Q: The target is a Cdc6 C-terminal domain-containing protein from Panagrolaimus, possibly just one domain of it: MPILFTKSLSSHQECLLRSIVQEIRATSLEELDFFLVYDCYHRNSLLMTLEPMEMSSVAGLLSSLQRIGYIDVKCHGLVSRRISLKTSVDEIDYLLRQMKLSNEC

The starting binder is a nanobody, numbered sequentially rather than by an antibody scheme: QVQLQESGGGLVQPGGSLRLSCAASGSISSIYANGWYRQAPGKQRELVAAIFSSGSIAYADSVKGRFTISRDNAKNTVYLQMNSLKPEDTAVYYCTARLDPYGPTYWGQGTQVTVSS

Predicted complex (target, then binder):
Amino acid sequence: MPILFTKSLSSHQECLLRSIVQEIRATSLEELDFFLVYDCYHRNSLLMTLEPMEMSSVAGLLSSLQRIGYIDVKCHGLVSRRISLKTSVDEIDYLLRQMKLSNEC
Amino acid sequence: QVQLQESGGGLVQPGGSLRLSCAASGSISSIYANGWYRQAPGKQRELVAAIFSSGSIAYADSVKGRFTISRDNAKNTVYLQMNSLKPEDTAVYYCTARLDPYGPTYWGQGTQVTVSS
Repeated sequence: MPILFTKSLSSHQECLLRSIVQEIRATSLEELDFFLVYDCYHRNSLLMTLEPMEMSSVAGLLSSLQRIGYIDVKCHGLVSRRISLKTSVDEIDYLLRQMKLSNEC
Repeated sequence: QVQLQESGGGLVQPGGSLRLSCAASGSISSIYANGWYRQAPGKQRELVAAIFSSGSIAYADSVKGRFTISRDNAKNTVYLQMNSLKPEDTAVYYCTARLDPYGPTYWGQGTQVTVSS
């Protein structure tokens, strides 16, 4: 069983994962800088009337998404993180369409 | 179930002011967040302002310093005070509410704001 099938996400985790997918599609990059992901997450949270979490808390959400198996997070030195998907963008898009936030107007 | 009704839109000259209201009705014990969004023809819907139960407020950069969001908890009503209006502010304005971060976002039907000389 894929890890993605067996785990539901919180609204903030889902928003963060949607933001990663959105930035990968927009930039065509294989790895994203954490600050780009955070800026996208911040905007997307507000579009869904969710209060954006602070950067340090979002770093914790990244750890949880990595543990579940959605993403890889690499630390470059002391100050930055690089984020990539563990599986294809299309597979993650499909799973996100089945989740709670995809059903909101 | 929550219903939202916007009011206060209309036609105004550049530099003018309008105050939008959004009244929430239904079974409401508390509100986690309210928001104002706008959509101009042919454009994507965008954030204008949001206010959260924590007291945090967010504004779009394009409206910062000109618009003020506020809430009257006794009336379950959120307001958007719009000052120094510009033609670029012309749009349909929608309000939102979330009762908690896990449930759905409720949307109003929208109110038209037109800024024209």

Where do they meet?

A: Mainly along target residues L46 to E51, where a helix runs into a loop. The binder's framework residues Y37 and L47 lie against the helix end, CDR2 covers target L46, L50 and E51, and CDR3 reaches target M48, T49, S11, K100 and E104. Every structure and change in binding here is predicted, not measured.

Q: Which way do binder edits A33G and A58Y shift predicted affinity?

A: Sharply upward. Binder A58 touches only target L46, whereas Y58 spreads across target H42, L46 and P52. Position 33 grazes target T49 either way, and binder F52 gains contact with T49. The broad tyrosine ring plausibly covers surface that alanine cannot reach, though the edits are not tested apart. Both carry forward into the running best.

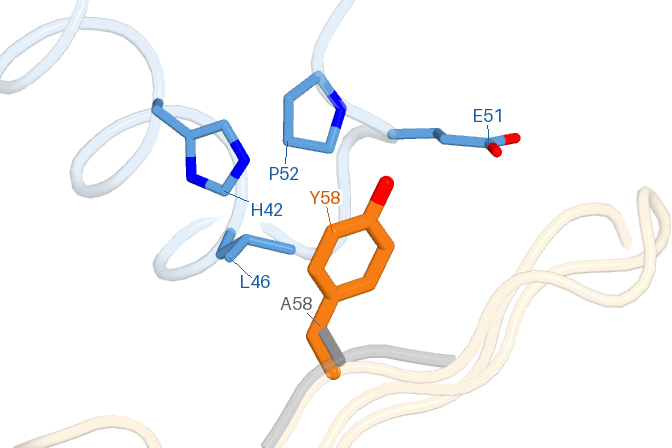
A58Y beside target H42, L46, E51 and P52, with the old side chain gray, the new one orange and target residues blue. Only one of the repeated predictions is pictured each time, with dashes for its possible hydrogen bonds; the text counts only contacts that most of the models share.

Q: Suppose someone swapped G33L and S54D into the running best. Would that be an upgrade?

A: No, a large predicted downgrade. The binder docks differently: L33 brushes target L36 instead of T49, and D54 loses serine's hydrogen bond to target E51. Aspartate may be repelled by that glutamate, and leucine may crowd the space glycine leaves.

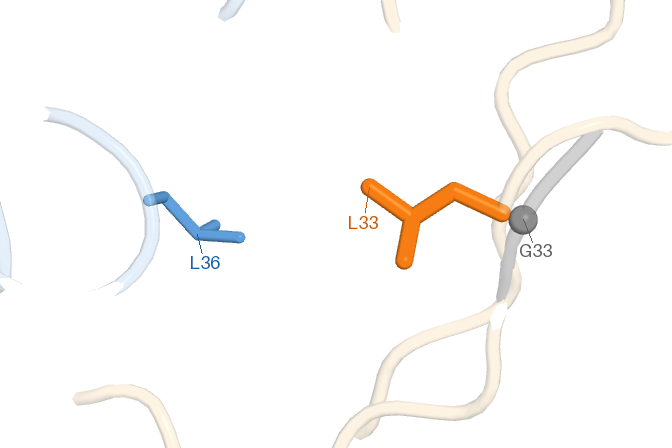
G33L near target L36, with the two binders superimposed.

Q: Say whether S56I with Y58F hurts or helps binding.

A: It is predicted to hurt badly, and no reliable docking emerges. Isoleucine cannot make binder S56's hydrogen bond to target E51, while phenylalanine keeps Y58's ring but drops its hydroxyl. Which loss matters is unresolved.

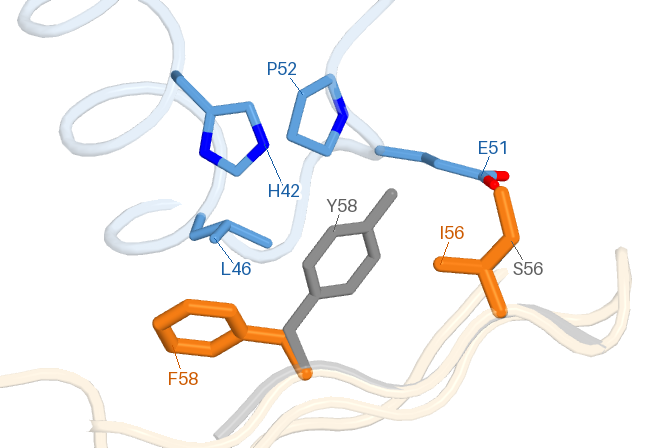
Y58F and S56I overlaid on the running best's pose, near target H42, L46, E51 and P52.

Q: How do L99P and T105N look for binding?

A: Promising: predicted binding improves. Binder T105 hydrogen-bonds to the backbone of target M48; N105 instead bonds to target T49 and, through its own backbone, to target E104. Position 99 has no lasting target contact either way, but proline might stiffen CDR3 beside binder R98, which now rests against T49. Both edits join the running best.

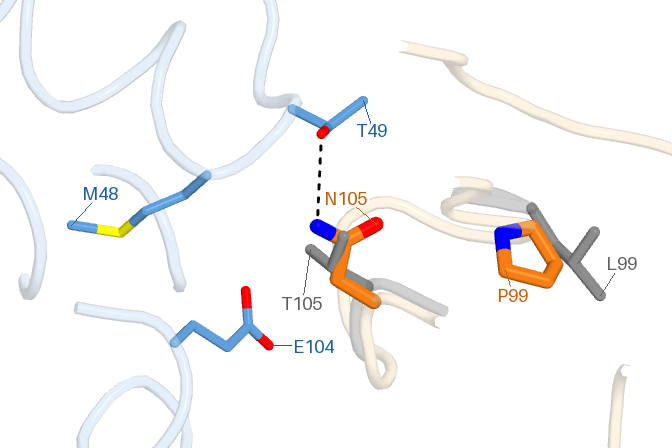
T105N and L99P with target M48, T49 and E104.

Q: In which direction do N34Y, F52L and R98Q move affinity?

A: It likely drops steeply, with the binder's placement left uncertain. In the running best, binder F52 lies across target L46, T49, L50 and E51, while R98 bonds to the backbone of target M48 and T49 and forms a salt bridge with target E104. Leucine offers less surface, glutamine has no charge, and tyrosine adds bulk where N34 skims T49. Any could contribute.

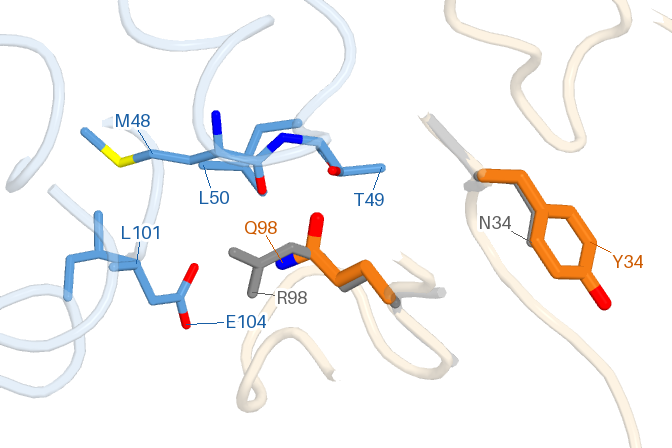
R98Q and N34Y overlaid on the running best's pose, near target M48, T49, L50, L101 and E104.

Q: Would swapping in F52N and N105Y be an upgrade?

A: No, the prediction is a major downgrade. The binder takes another pose, with N52 hydrogen-bonding to target D39 and Y105 against target T27. Both have left their partners around target T49. A small polar amide is presumably a poor substitute for a ring lying on leucines, but Y105 may share the blame.

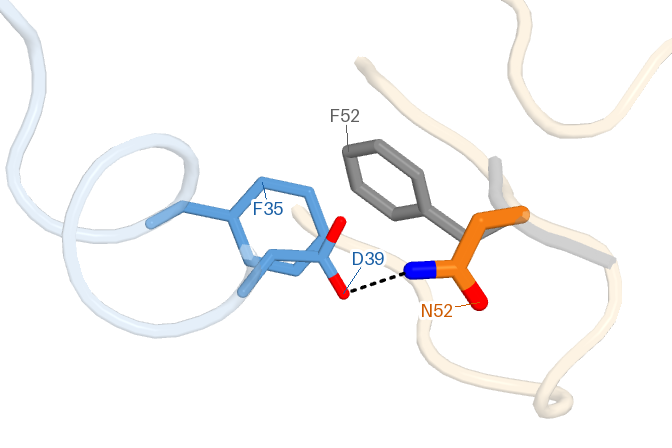
F52N near target F35 and D39, with the two binders superimposed.

Q: Do S30G, S54T and Y102D hurt or help?

A: They help predicted binding. Binder Y102 by now only skims target S10, S11 and K100, whereas D102 sits against S10 and hydrogen-bonds to both the side chain and backbone of S11. A short carboxylate suits such hydroxyl and amide donors. Binder T54 keeps serine's hydrogen bond to target E51 and adds close packing there, while position 30 stays clear of the target. The credit cannot be divided, and all three enter the running best.

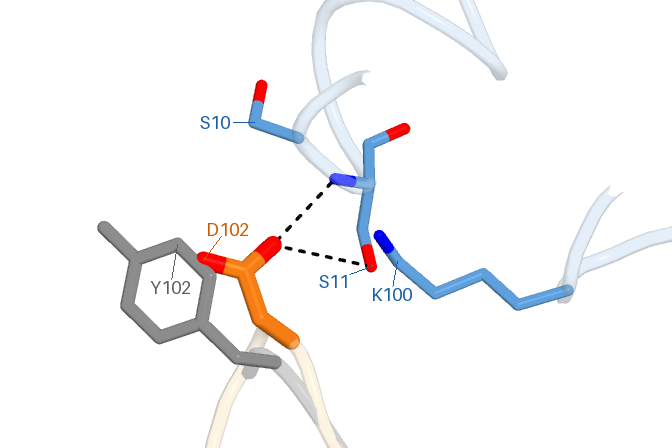
Y102D with target S10, S11 and K100.

Q: How do A50Y and N105R look?

A: Poor; predicted binding deteriorates greatly, despite new contacts. Binder R105 keeps the hydrogen bond to target T49 and gains a salt bridge with target E104, though asparagine's current bond to the target M48 backbone goes. Where binder A50 grazes target L46, Y50 presses on T49. Meanwhile binder Y37 loses its bonds to the backbone of target L46 and T49, and its contact with target L47. The added bulk may pry the framework away.

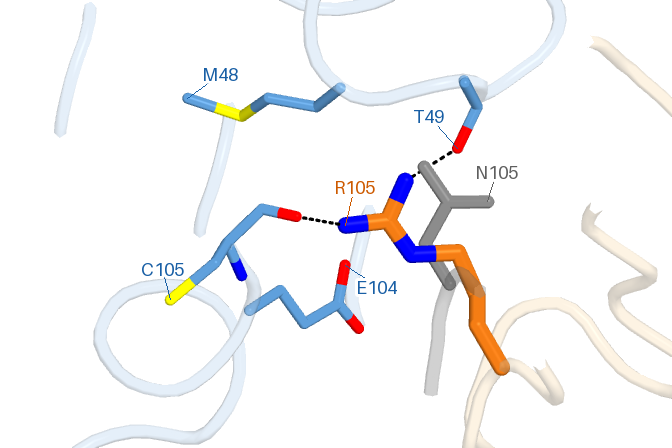
N105R with target M48, T49, E104 and C105.

Q: Predict how F52Q and Y58K shift affinity.

A: Far downward, most likely. The pose shifts, and neither Q52 nor K58 holds on to the target. Binder S56 also loses its hydrogen bond to target E51, and T54 its packing there. This suggests that the two rings, which both cover target L46, help seat the rest of CDR2.

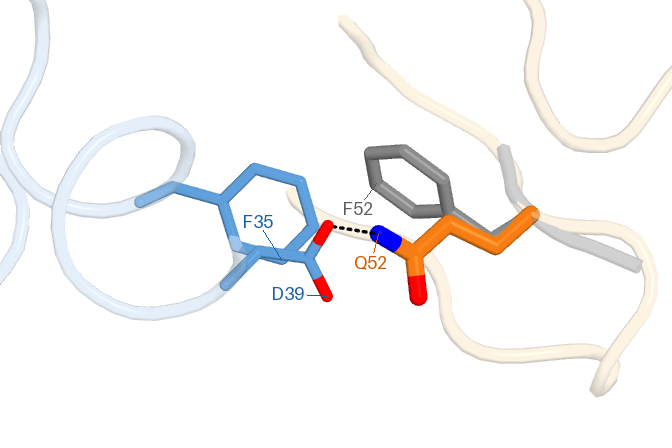
F52Q near target F35 and D39, with the two binders superimposed.

Q: Suppose someone tried R98I with D102Q. An upgrade?

A: No, a heavy predicted downgrade, with no trustworthy complex. Isoleucine cannot supply binder R98's salt bridge to target E104 or its side-chain hydrogen bonds. Glutamine is longer than aspartate and neutral, so it may fit target S11 less well.

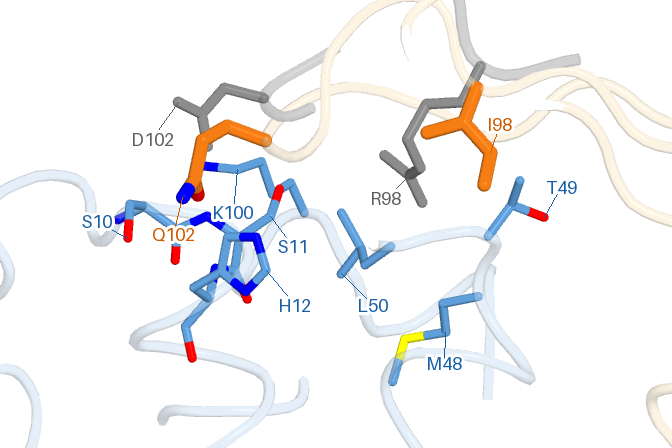
R98I and D102Q overlaid on the running best's pose, near target S10, S11, H12, M48, T49, L50 and K100.

Q: Say whether F52K with T54F helps or hurts.

A: It is expected to hurt severely. The binder settles differently, with K52 leaving the target's L46 to E51 stretch for a salt bridge with target D39. F54 has no hydroxyl for target E51 and finds no stable partner. The new charge pair apparently cannot repay what is lost.

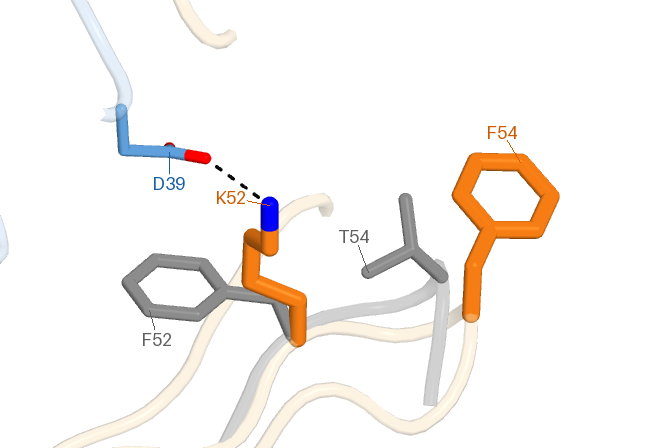
F52K and T54F near target D39, with the two binders superimposed.

Q: How does the combination F52A, S56Q and T96V look?

A: Very poor in prediction, and the docking is too uncertain to show new contacts. Alanine removes the ring covering target L46 and L50, and glutamine lengthens a side chain that already reaches target E51. Valine keeps binder T96's shape but lacks the hydroxyl that bonds to target T49.

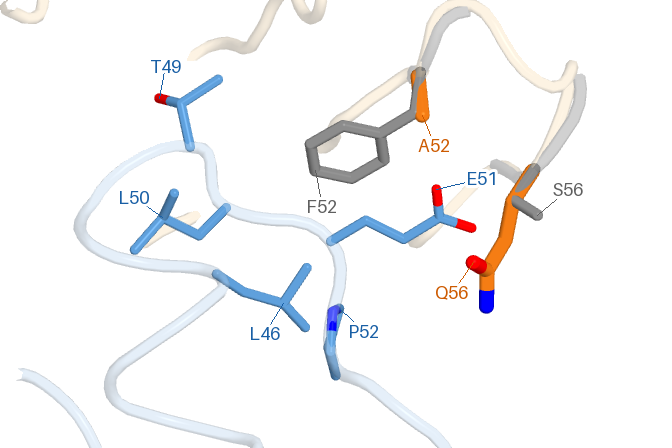
F52A and S56Q overlaid on the running best's pose, near target L46, T49, L50, E51 and P52.

Q: Which way do A50F, Y58M and D102S push affinity?

A: Strongly downward, by prediction, with no dependable pose. Methionine replaces the flat ring over target H42, L46 and P52, and serine gives up the carboxylate facing target S11. As in the A50Y mutant, a ring at binder position 50 may be too large, though neither mutant isolates it.

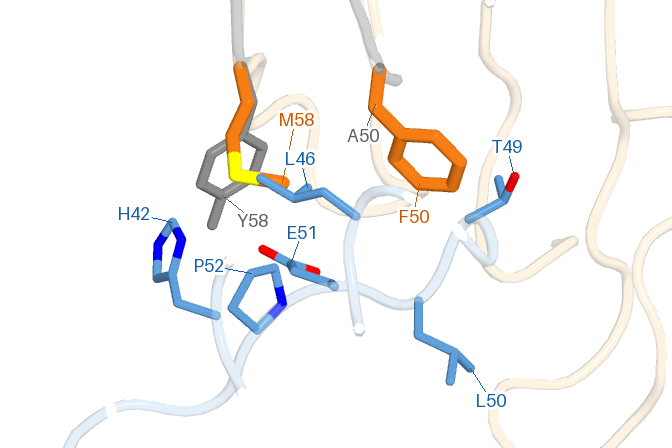
Y58M and A50F overlaid on the running best's pose, near target H42, L46, T49, L50, E51 and P52.

Q: Would N34T with S56K be an upgrade?

A: No, more of a wash in predicted binding. Binder T34 skims target T49 just as asparagine does. K56 trades serine's hydrogen bond for packing against target E51, without a salt bridge, and binder N105 loses its bond to the target M48 backbone. The S56 hydrogen bond therefore seems replaceable. The running best is unchanged.

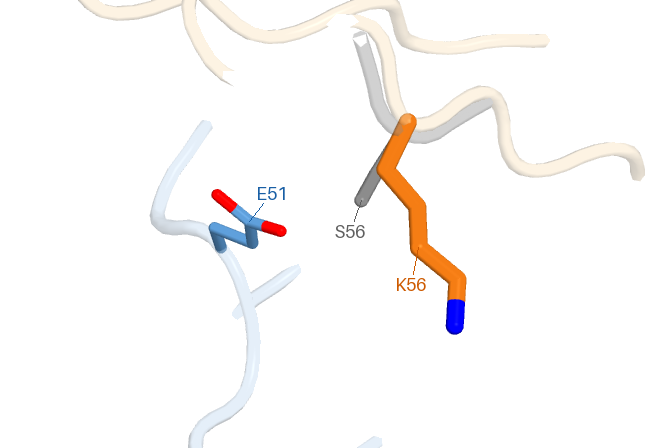
S56K beside target E51.

Q: Do Y32F and F52E help or hurt?

A: They likely hurt a great deal, and no convincing placement appears. Binder Y32 rests on target L50 and bonds to the backbone of target E51, but phenylalanine lacks its hydroxyl. E52 would put a negative charge against the target's leucines and next to E51, probably unfavorable on both counts.

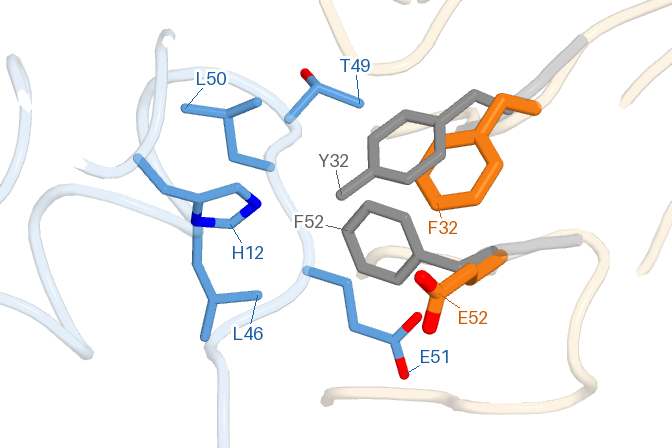
F52E and Y32F overlaid on the running best's pose, near target H12, L46, T49, L50 and E51.

Q: How do D102F and N105T look for binding?

A: Poor; modelled binding falls a long way. Binder F102 merely brushes target S11, losing aspartate's hydrogen bonds. T105 keeps the bond to the target M48 backbone but not the one to target T49. This fits a preference for D102 and N105, although the contacts do not fully explain so large a drop.

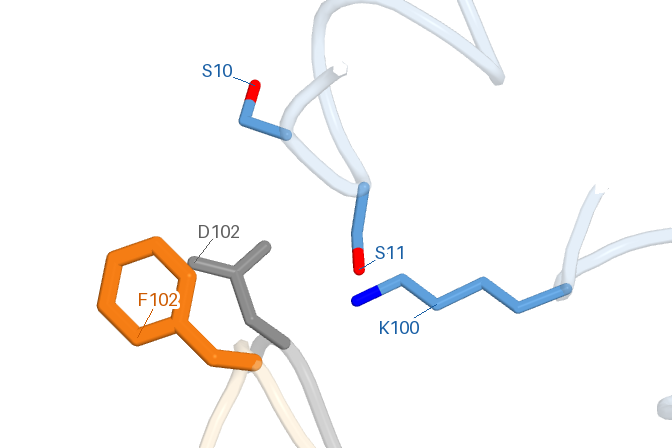
D102F with target S10, S11 and K100.

Q: Which design comes out best overall?

A: The one carrying S30G, A33G, S54T, A58Y, L99P, Y102D and T105N. Its modelled interface is confident, and its predicted binding is far better than the start's: QVQLQESGGGLVQPGGSLRLSCAASGSISGIYGNGWYRQAPGKQRELVAAIFSTGSIYYADSVKGRFTISRDNAKNTVYLQMNSLKPEDTAVYYCTARPDPDGPNYWGQGTQVTVSS

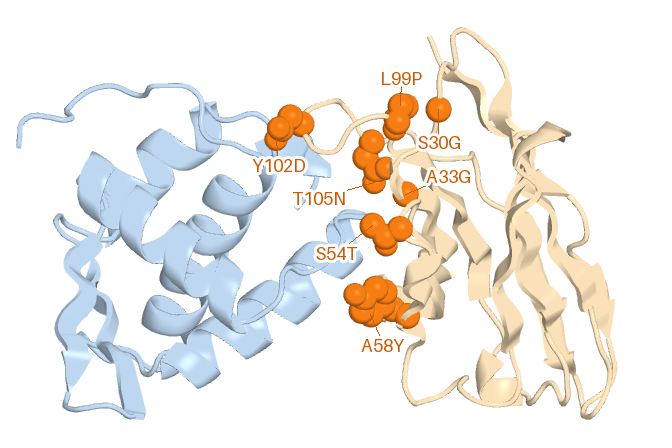
The final complex, with the target pale blue, the binder pale orange and side chains that differ from the start as orange spheres.

Q: So what does this target want from a binder?

A: The predictions favor aromatic cover over target L46 and its neighbors, from binder F52 and Y58, surrounded by well-placed polar groups. Binder Y32 and Y37 bond to the target's backbone, while small hydroxyl side chains serve target E51 (binder T54) and T49 (binder T96). In CDR3, they favor R98 for the target's loop backbone and E104, D102 for target S11, and N105 for target M48 and T49. Binder positions 34 and 56 tolerate at least threonine and lysine together.

They disfavor mutants that replace F52 or R98, remove the tyrosine at 58, add bulk at 33 or 50, or lose the hydroxyl at 54, even when a new salt bridge appears. Every mutant combines edits, so these preferences are inferences, with the most repeated evidence behind keeping F52.